Side-chain replacements in a minibinder for 4-carboxymuconolactone decarboxylase

The target is 4-carboxymuconolactone decarboxylase, an enzyme involved in the bacterial breakdown of aromatic compounds. The site addressed by the binder is almost entirely helical, with many charged side chains and a few small nonpolar ones.

Target sequence: MSDNKYESGLAMRKQVLGDDHVQRSLDRASEFTRPIQELATGYCWGEIWTREGLSLRERSLINLGMLTALNRSHELAVHVRGAVRNGCTRQEIQEALLQASVYCGMPAGLEAFRVADQTLDAVDREREAANGSDGSAPARDPEVSADEGK

Starting binder, 71 residues: SPPRLTPEMQWDLKLDFNFYYDRKHGEKLDIDDLTNEQLDEFVEFIREQDPQYLDAVIELAEELKAENAAQ

Computed backbone of the complex, before any changes:
């Protein structure tokens, strides 16, 4: 596998799924699973996700449908967050899951909705926490030693 | 000061634990409301599966136990 495709795929994978999540996946790879991790990064992320024929948003919505149909709830949760990173709205995610449910089966669709709802709530809480400071200007990052009283 | 888990990393680790817990116990977690017993099991899960995060997860579990006690 070309190092160029691997490096661009790693960058794309991290952009969509988050640096920490991707690094955990790579760190957990065993000698046995390394070839599939390399294929995922270099081919899936480096060659397919980088194509201009569909936007990242569109690719995320397609993935949500496929993961719902496959009943892959863990990967669905990860890709709902990725869809938000790629600019999908809560309504667009809801619509993609409705489409998948009626074409691929209601039990998988109901589970997909539960997982996506929980994931989107977590994203909302993270955003609220990031915006939660008030009063003082938020620019004082380095612990603002005076605030600690030490 | 020691690095803390970002909210997204906390979610990512808890997501793994949720799927482990479901397979082991046959019930789904409320990952936003883990009991103290579930937090102890979460720490042990991380010890086995992701030990590089163990110290940070122990701190997180203690914070969440303190929040549980305050409710």
């Amino acid at each position: 596998m070309s190092d160029n495709k691997y490096e661009s795929g790693l960058a794309m994978r991290k952009q969509v799924l988050g640096d920490d999540h991707v690094q955990r996946s790579l760190d957990r790879a065993s000698e046995f699973t390394r070839p599939i991790q390399e294929l995922a990064t270099g081919y899936c992320w480096g060659e397919i996700w980088t194509r201009e024929g569909l936007s990242l948003r569109e690719r995320s919505l397609i993935n949500l449908g496929m993961l719902t149909a496959l009943n892959r709830s863990h990967e669905l949760a990860v890709h709902v967050r990725g869809a938000v990173r790629n600019g999908c709205t809560r309504q667009e995610i809801q619509e993609a899951l409705l489409q998948a449910s009626v074409y691929c089966g209601m039990p998988a669709g109901l589970e997909a909705f539960r997982v996506a709802d929980q994931t989107l709530d977590a994203v909302d809480r993270e955003r609220e926490a990031a915006n939660g400071s008030d009063g003082s200007a938020p620019a004082r990052d380095p612990e603002v030693s005076a605030d600690e009283g030490k | 000061s020691p690095p803390r888990l970002t909210p997204e990393m906390q979610w990512d680790l808890k997501l793994d634990f949720n799927f482990y817990y479901d397979r082991k116990h046959g019930e789904k977690l409320d990952i936003d409301d883990l009991t103290n017993e579930q937090l102890d099991e979460f720490v042990e899960f991380i010890r086995e599966q992701d030990p590089q995060y163990l110290d940070a997860v122990i701190e997180l579990a203690e914070e969440l136990k303190a929040e549980n006690a305050a409710q």

All structures and outcomes described here are computed from a model of the complex rather than measured.

In the starting design, the binder's first helix lies across the site, meeting target residues from Asp20 to Arg28 and from Ser73 to Arg85, as well as Thr119 and Glu126. The loop after this helix runs along the target between Glu111 and Arg125. Farther along the binder, Asp50 and Tyr53 return to target Arg24. Each variant is made from the best design so far and compared with it.

Variant 1. L13D makes predicted binding much weaker. Leu13, in the binder's first helix, rests against target Arg24, and with aspartate there the binder cannot be placed reliably. An acid might seem a natural partner for arginine, but Arg24 already pairs with binder Asp12, Asp16 and Asp50. The replacement probably trades a useful nonpolar contact for an excess of negative charge.

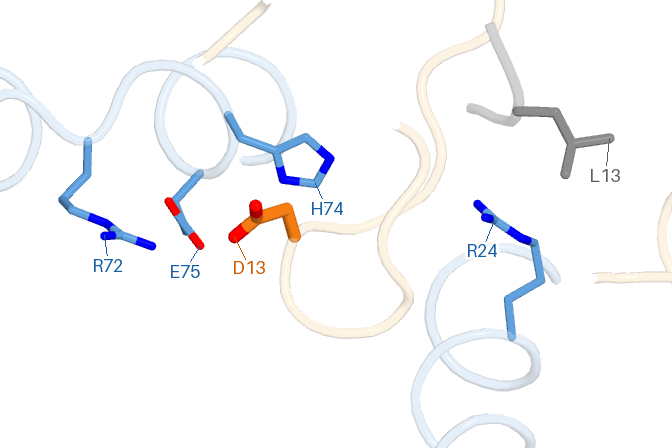
L13D, laid onto the earlier design's pose near target Arg24 and His74, with the old side chain in gray, the new one in orange and target residues in blue. Dashes in these pictures mark polar contacts in a single prediction; the discussion ignores those that don't recur across predictions.

Variant 2. With D12T, predicted binding is weaker. Binder Asp12 lies against target His21, forms a hydrogen bond to it and makes a salt bridge with target Arg24. The variant's modelled arrangement is too uncertain for contacts to be assigned. Threonine is neutral and branches close to the backbone, so loss of the salt bridge and a poorer fit in the helix are plausible causes.

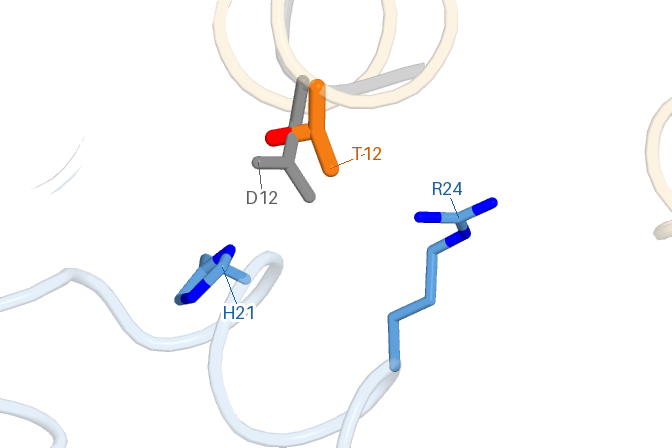
D12T beside target His21 and Arg24.

Variant 3. Predicted binding is much weaker after D16Y. Binder Asp16 engages three target residues at once, through salt bridges to Arg24 and Arg28 and a hydrogen bond to His74. No dependable structure emerges for the tyrosine variant. A large neutral ring is presumably a poor substitute for a compact carboxylate between two positive charges.

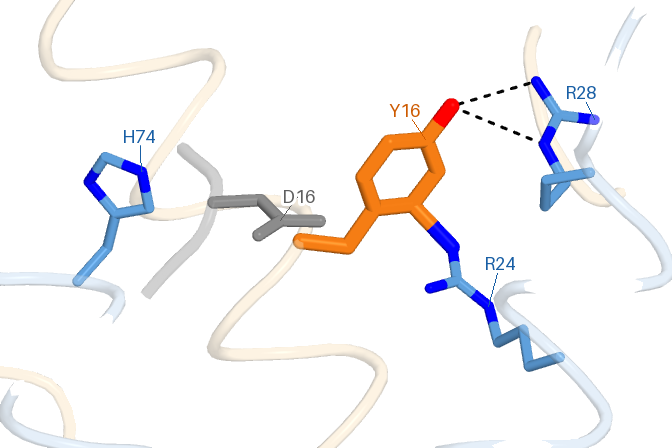
D16Y with target Arg24, Arg28 and His74.

Variant 4. L15A gives weaker predicted binding. Leu15 projects from the binder's first helix onto target His74 and Ala77. Alanine suits a helix well, but its single methyl group probably falls short of this surface. That remains an inference, since the variant's position on the target is uncertain.

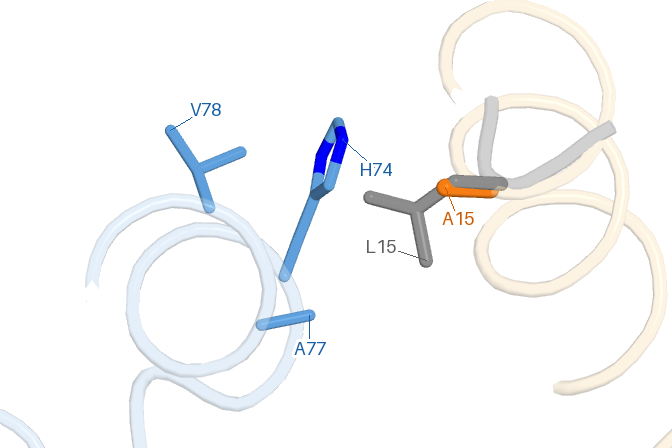
L15A facing target His74, Ala77 and Val78.

Variant 5. Q52N leaves predicted binding essentially unchanged. Gln52, in the binder's third helix, only grazes target Asp27, and the shorter asparagine makes no consistent contact. Nearby, binder Asp50 settles against target Arg28 without evident benefit. Position 52 appears peripheral, and the starting design remains the best so far.

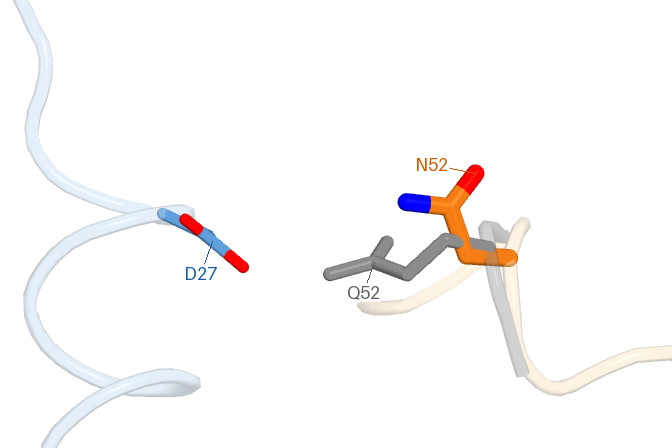
Q52N near target Asp27.

Variant 6. D32N makes predicted binding much stronger. In the binder's loop, Asp32 forms a salt bridge with target Arg125. Asn32 instead hydrogen-bonds to target Asp121 and to the backbone of target Gln118, lies against Ala122 and Arg125 on the same helix, and bonds to Arg125 through its own backbone. The likely advantage is that an amide can donate hydrogen bonds to oxygen atoms that would repel a carboxylate.

Contacts also shift elsewhere. Binder Thr6 gains a hydrogen bond to target Asp20, binder Trp11 reaches target Val78, and binder Glu8 gives up its packing against target Arg81 while approaching the like charge of Asp20. D32N is carried forward.

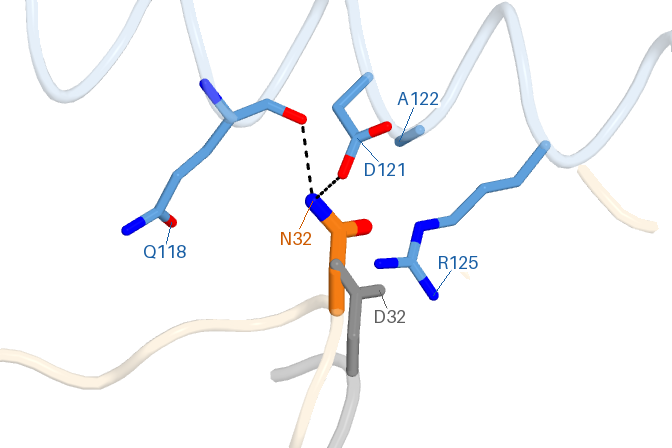
D32N alongside target Gln118, Asp121, Ala122 and Arg125.

Variant 7. For D12N, predicted binding is weaker. Binder Asn12 stays against target His21 and finds a hydrogen bond to target Asp20. However, it loses the aspartate's hydrogen bond to His21, along with both the salt bridge and the packing at target Arg24. Together with D12T, this suggests that position 12 needs its negative charge and that polarity alone is insufficient.

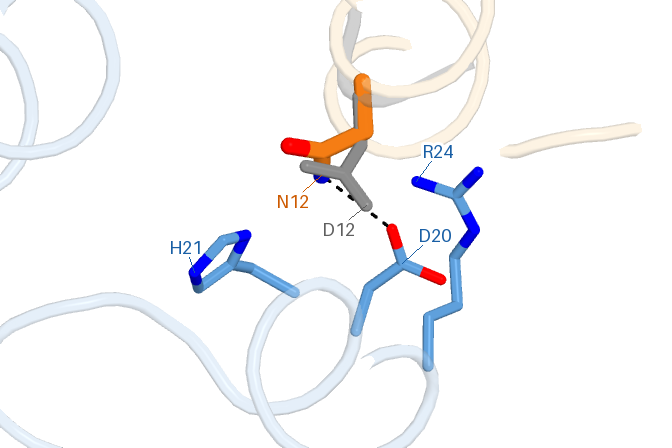
D12N among target Asp20, His21 and Arg24.

Variant 8. L15P results in far weaker predicted binding. Where binder Leu15 sits against target His74 and Ala77, the proline variant has no trustworthy placement. Proline lacks the backbone hydrogen needed for regular helical bonding, so it probably distorts the helix that also presents binder Asp12, Asp16 and Phe19.

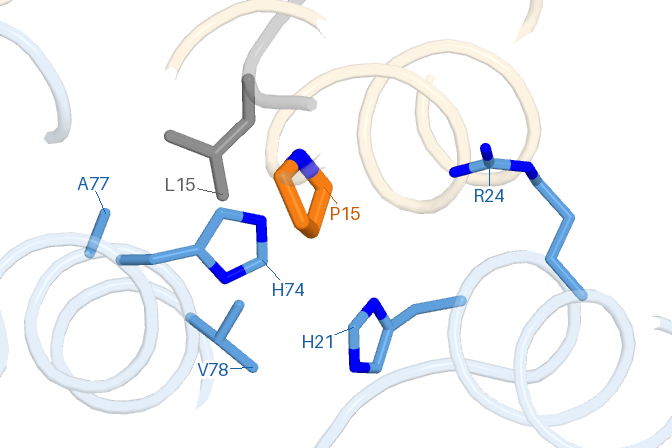
L15P laid onto the earlier design's pose, with target His21, Arg24, His74, Ala77 and Val78.

Variant 9. Predicted binding becomes much weaker with L15F. The model again cannot position the binder with confidence, so it is unclear whether the leucine's contacts with target His74 and Ala77 survive. Phenylalanine preserves the nonpolar character, which points to the size or flat shape of its ring as the likely difficulty.

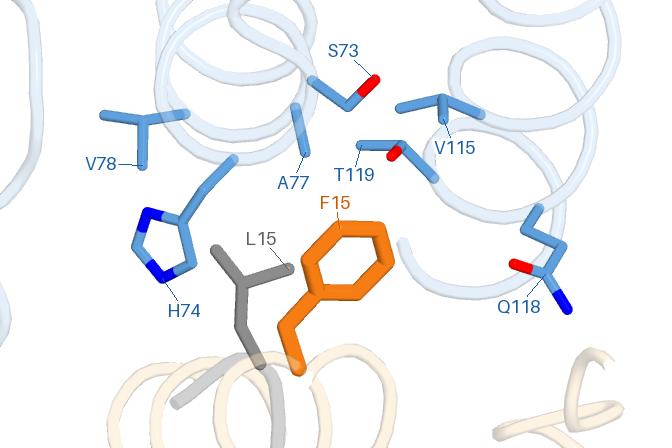
L15F near target His74, Ala77, Val78 and Val115.

Variant 10. L15Y leaves predicted binding far weaker. Binder Tyr15 keeps the leucine's contacts with target His74 and Ala77 and adds a hydrogen bond to the backbone of target Ser73. In the loop, binder Ile31 comes against target Gln118, while the backbone of binder Asn32 loses its bond to target Arg125. These contacts do not account for so large an effect, although the bulky ring may disturb how the helix and loop sit together.

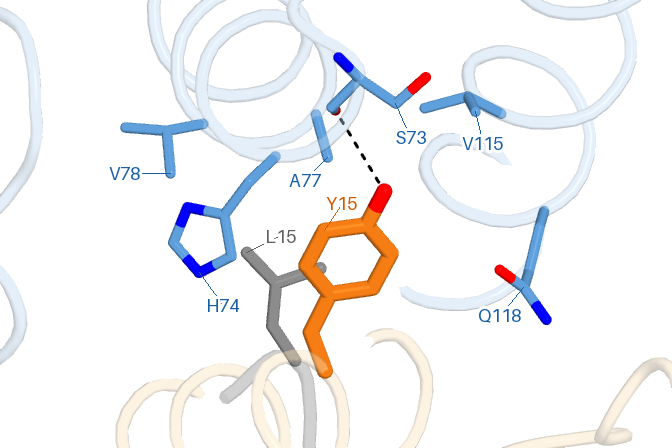
L15Y with target Ser73, His74, Ala77 and Gln118.

Variant 11. With K28Y, predicted binding is much weaker. Lys28, in the binder's loop, forms a salt bridge with target Glu111 and lies along target Arg114 despite their shared positive charge. The tyrosine variant yields no reliable complex. Loss of the pairing with Glu111 is a reasonable explanation, and a rigid ring may also fit less easily than the flexible lysine chain.

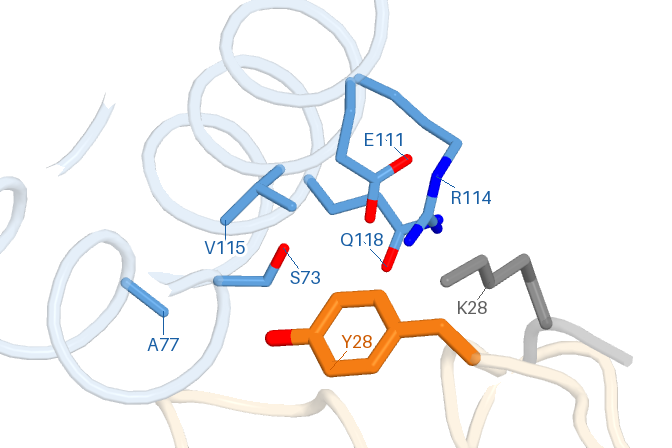
K28Y laid onto the earlier design's pose, near target Glu111, Arg114, Val115 and Gln118.

Variant 12. D22E gives stronger predicted binding. Asp22, in the binder's first helix, has no lasting contact with the target, whereas Glu22 forms a salt bridge with target Arg114. The extra methylene group apparently supplies the necessary reach, and the gain seems to outweigh a close approach to negatively charged target Glu111. Binder Ile31 also comes to rest against target Gln118. D22E joins D32N in the best design so far.

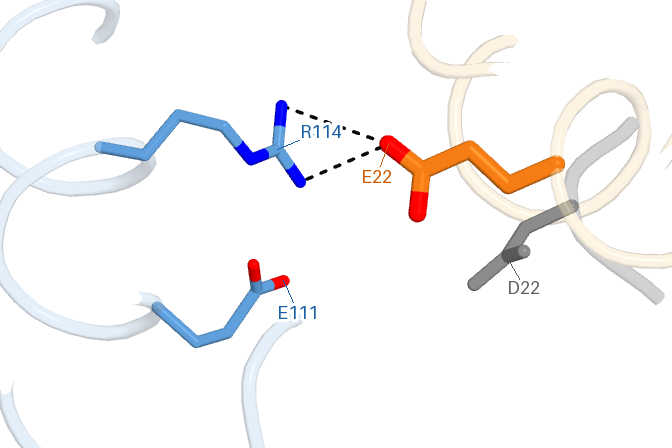
D22E beside target Glu111 and Arg114.

Variant 13. Predicted binding is stronger after N18M. Asn18, in the binder's first helix, makes no regular contact, and Met18 only brushes target Arg114, Val115 and Gln118. Meanwhile, binder Asp12 loses its packing against target Arg24 but retains the salt bridge. Such light contacts explain little, though a flexible nonpolar chain may help cover the surface around Val115. The best design so far now carries N18M+D22E+D32N.

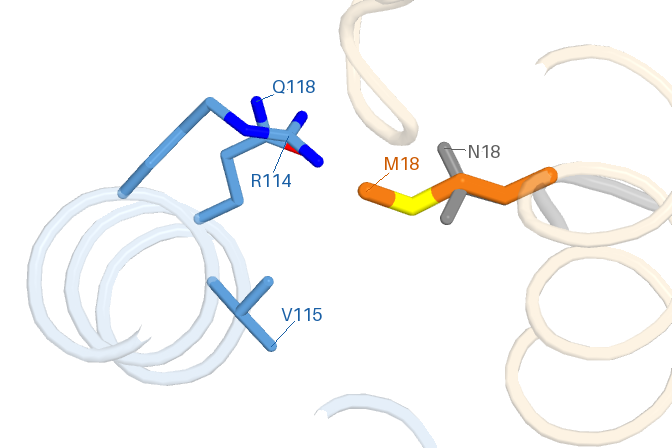
N18M facing target Arg114, Val115 and Gln118.

Variant 14. N32S makes predicted binding weaker. In this design, binder Asn32 hydrogen-bonds to the backbone of target Gln118, rests on target Ala122 and Arg125, and uses its own backbone to bond to Arg125. Ser32 retains only a glancing contact with that arginine. Serine can also donate a hydrogen bond, but it is probably too short to do so here.

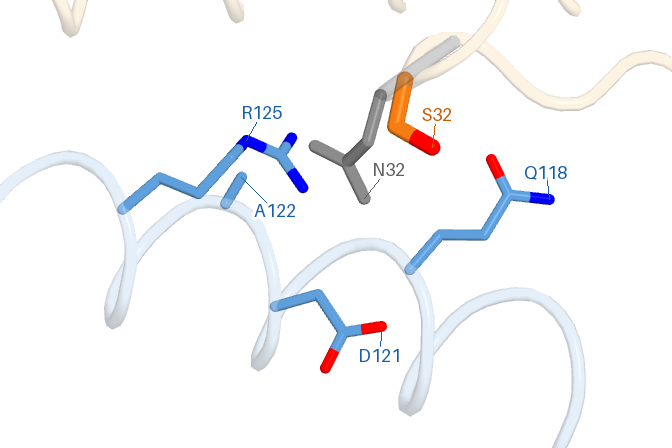
N32S with target Gln118, Asp121, Ala122 and Arg125.

Variant 15. Weaker predicted binding follows F19V. Phe19, in the binder's first helix, covers target Ser73 and His74, while valine reaches only His74. A contact gained between binder Met9 and target Arg24 does not make up the difference. The broad ring seems to suit this patch better than a short, branched side chain, which is also less favorable in a helix.

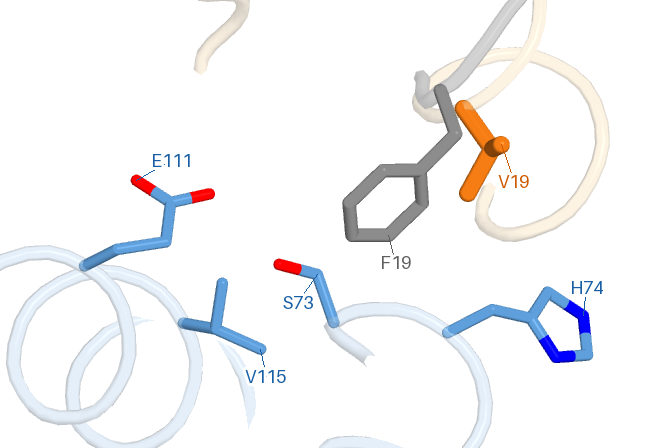
F19V near target Ser73, His74, Glu111 and Val115.

Variant 16. D16Y, now added to N18M+D22E+D32N, gives weaker predicted binding. Binder Tyr16 lies against target Arg28 and hydrogen-bonds to it, but the aspartate's salt bridges to target Arg24 and Arg28 are gone, as is its bond to target His74. Binder Met9 gains contact with Arg24. The penalty is smaller than in variant 3, perhaps because the rest of the interface now offers more support, but both results favor aspartate.

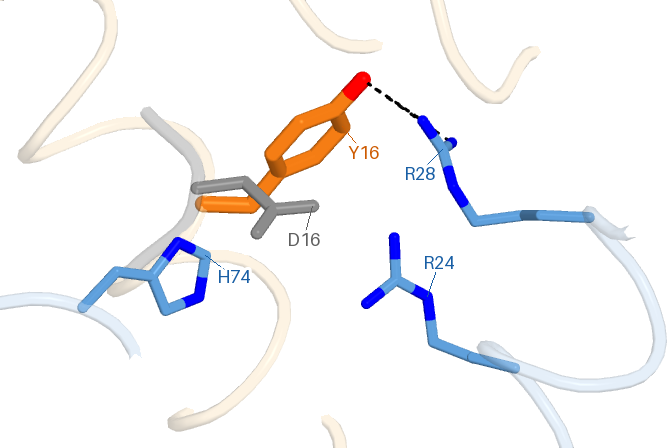
D16Y beside target Arg24, Arg28 and His74.

Variant 17. When L15Y is added to N18M+D22E+D32N, predicted binding is much weaker. Binder Tyr15 keeps the contact with target Ala77, leaves target His74 and hydrogen-bonds to target Thr119. Binder Met9 meets target Arg24, while binder Asn32 loses its packing against target Ala122 and its backbone bond to target Arg125. Both Tyr15 variants thus gain a hydrogen bond locally and lose one at Asn32, which suggests that accommodating the ring unsettles the loop.

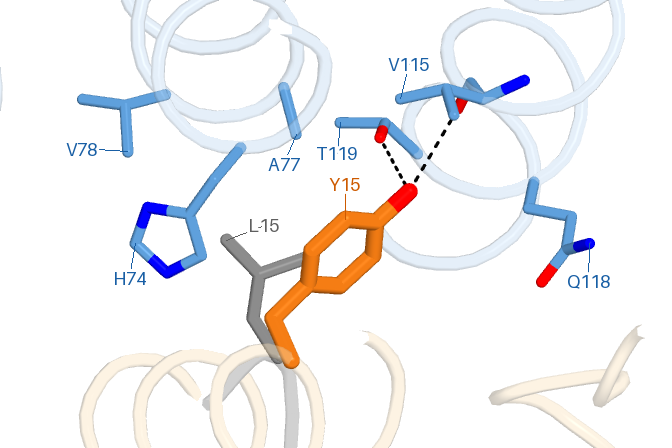
L15Y among target His74, Ala77, Val78 and Thr119.

Variant 18. Predicted binding is about the same with L29I. Leu29, in the binder's loop, hydrogen-bonds to target Arg114 and Gln118 through its backbone, and Ile29 does likewise. Because these bonds do not involve the side chain, a conservative replacement would be expected to matter little. Leucine is retained.

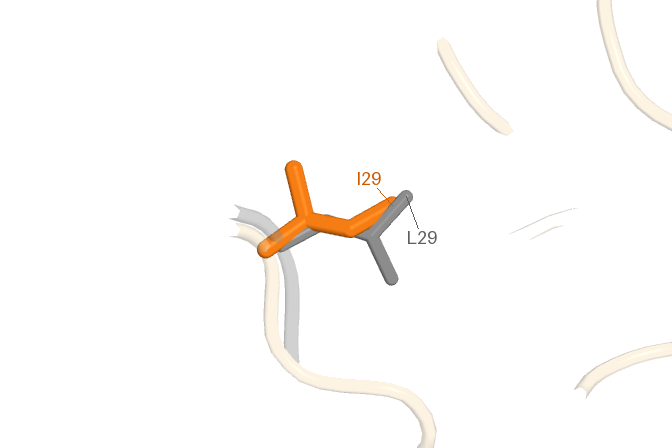
L29I, with no target residue close enough to be drawn.

The best design overall is variant 13, which carries N18M+D22E+D32N. Its predicted binding is much stronger than that of the starting design, and its interface is modelled with confidence.

Final binder sequence: SPPRLTPEMQWDLKLDFMFYYERKHGEKLDINDLTNEQLDEFVEFIREQDPQYLDAVIELAEELKAENAAQ

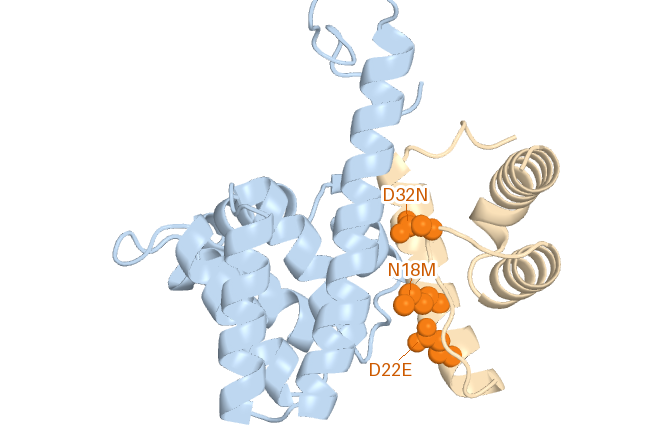
The whole final complex, with the target in pale blue, the binder in pale orange and the side chains of N18M+D22E+D32N as orange spheres.

For this target, the predictions favor a binder helix that presents acids to the site's arginines at the appropriate distances. Binder Asp12 pairs with target Arg24, and binder Asp16 and Asp50 pair with both Arg24 and Arg28. At binder position 22, the longer glutamate is preferred and reaches target Arg114. Among these acids, the helix needs nonpolar side chains of suitable size: Leu13 against target Arg24, Leu15 against target His74 and Ala77, and Phe19 over target Ser73 and His74. Methionine is preferred to asparagine at binder position 18. Binder Trp11 lies against target Ala77, Val78, Arg81 and Thr119, although no variant tests its contribution.

In the binder's loop, the predictions favor Lys28 opposite target Glu111 and a neutral amide, Asn32, against the target helix from Gln118 to Arg125. Binder positions 29 and 52 tolerate the conservative replacements tried. The changes to avoid in the binder are removing the charge at 12, 16 or 28, adding an acid at 13, shrinking Phe19 to valine, and using aspartate or serine at 32. Position 15 appears especially selective, since alanine, proline, phenylalanine and tyrosine all give weaker predicted binding than leucine.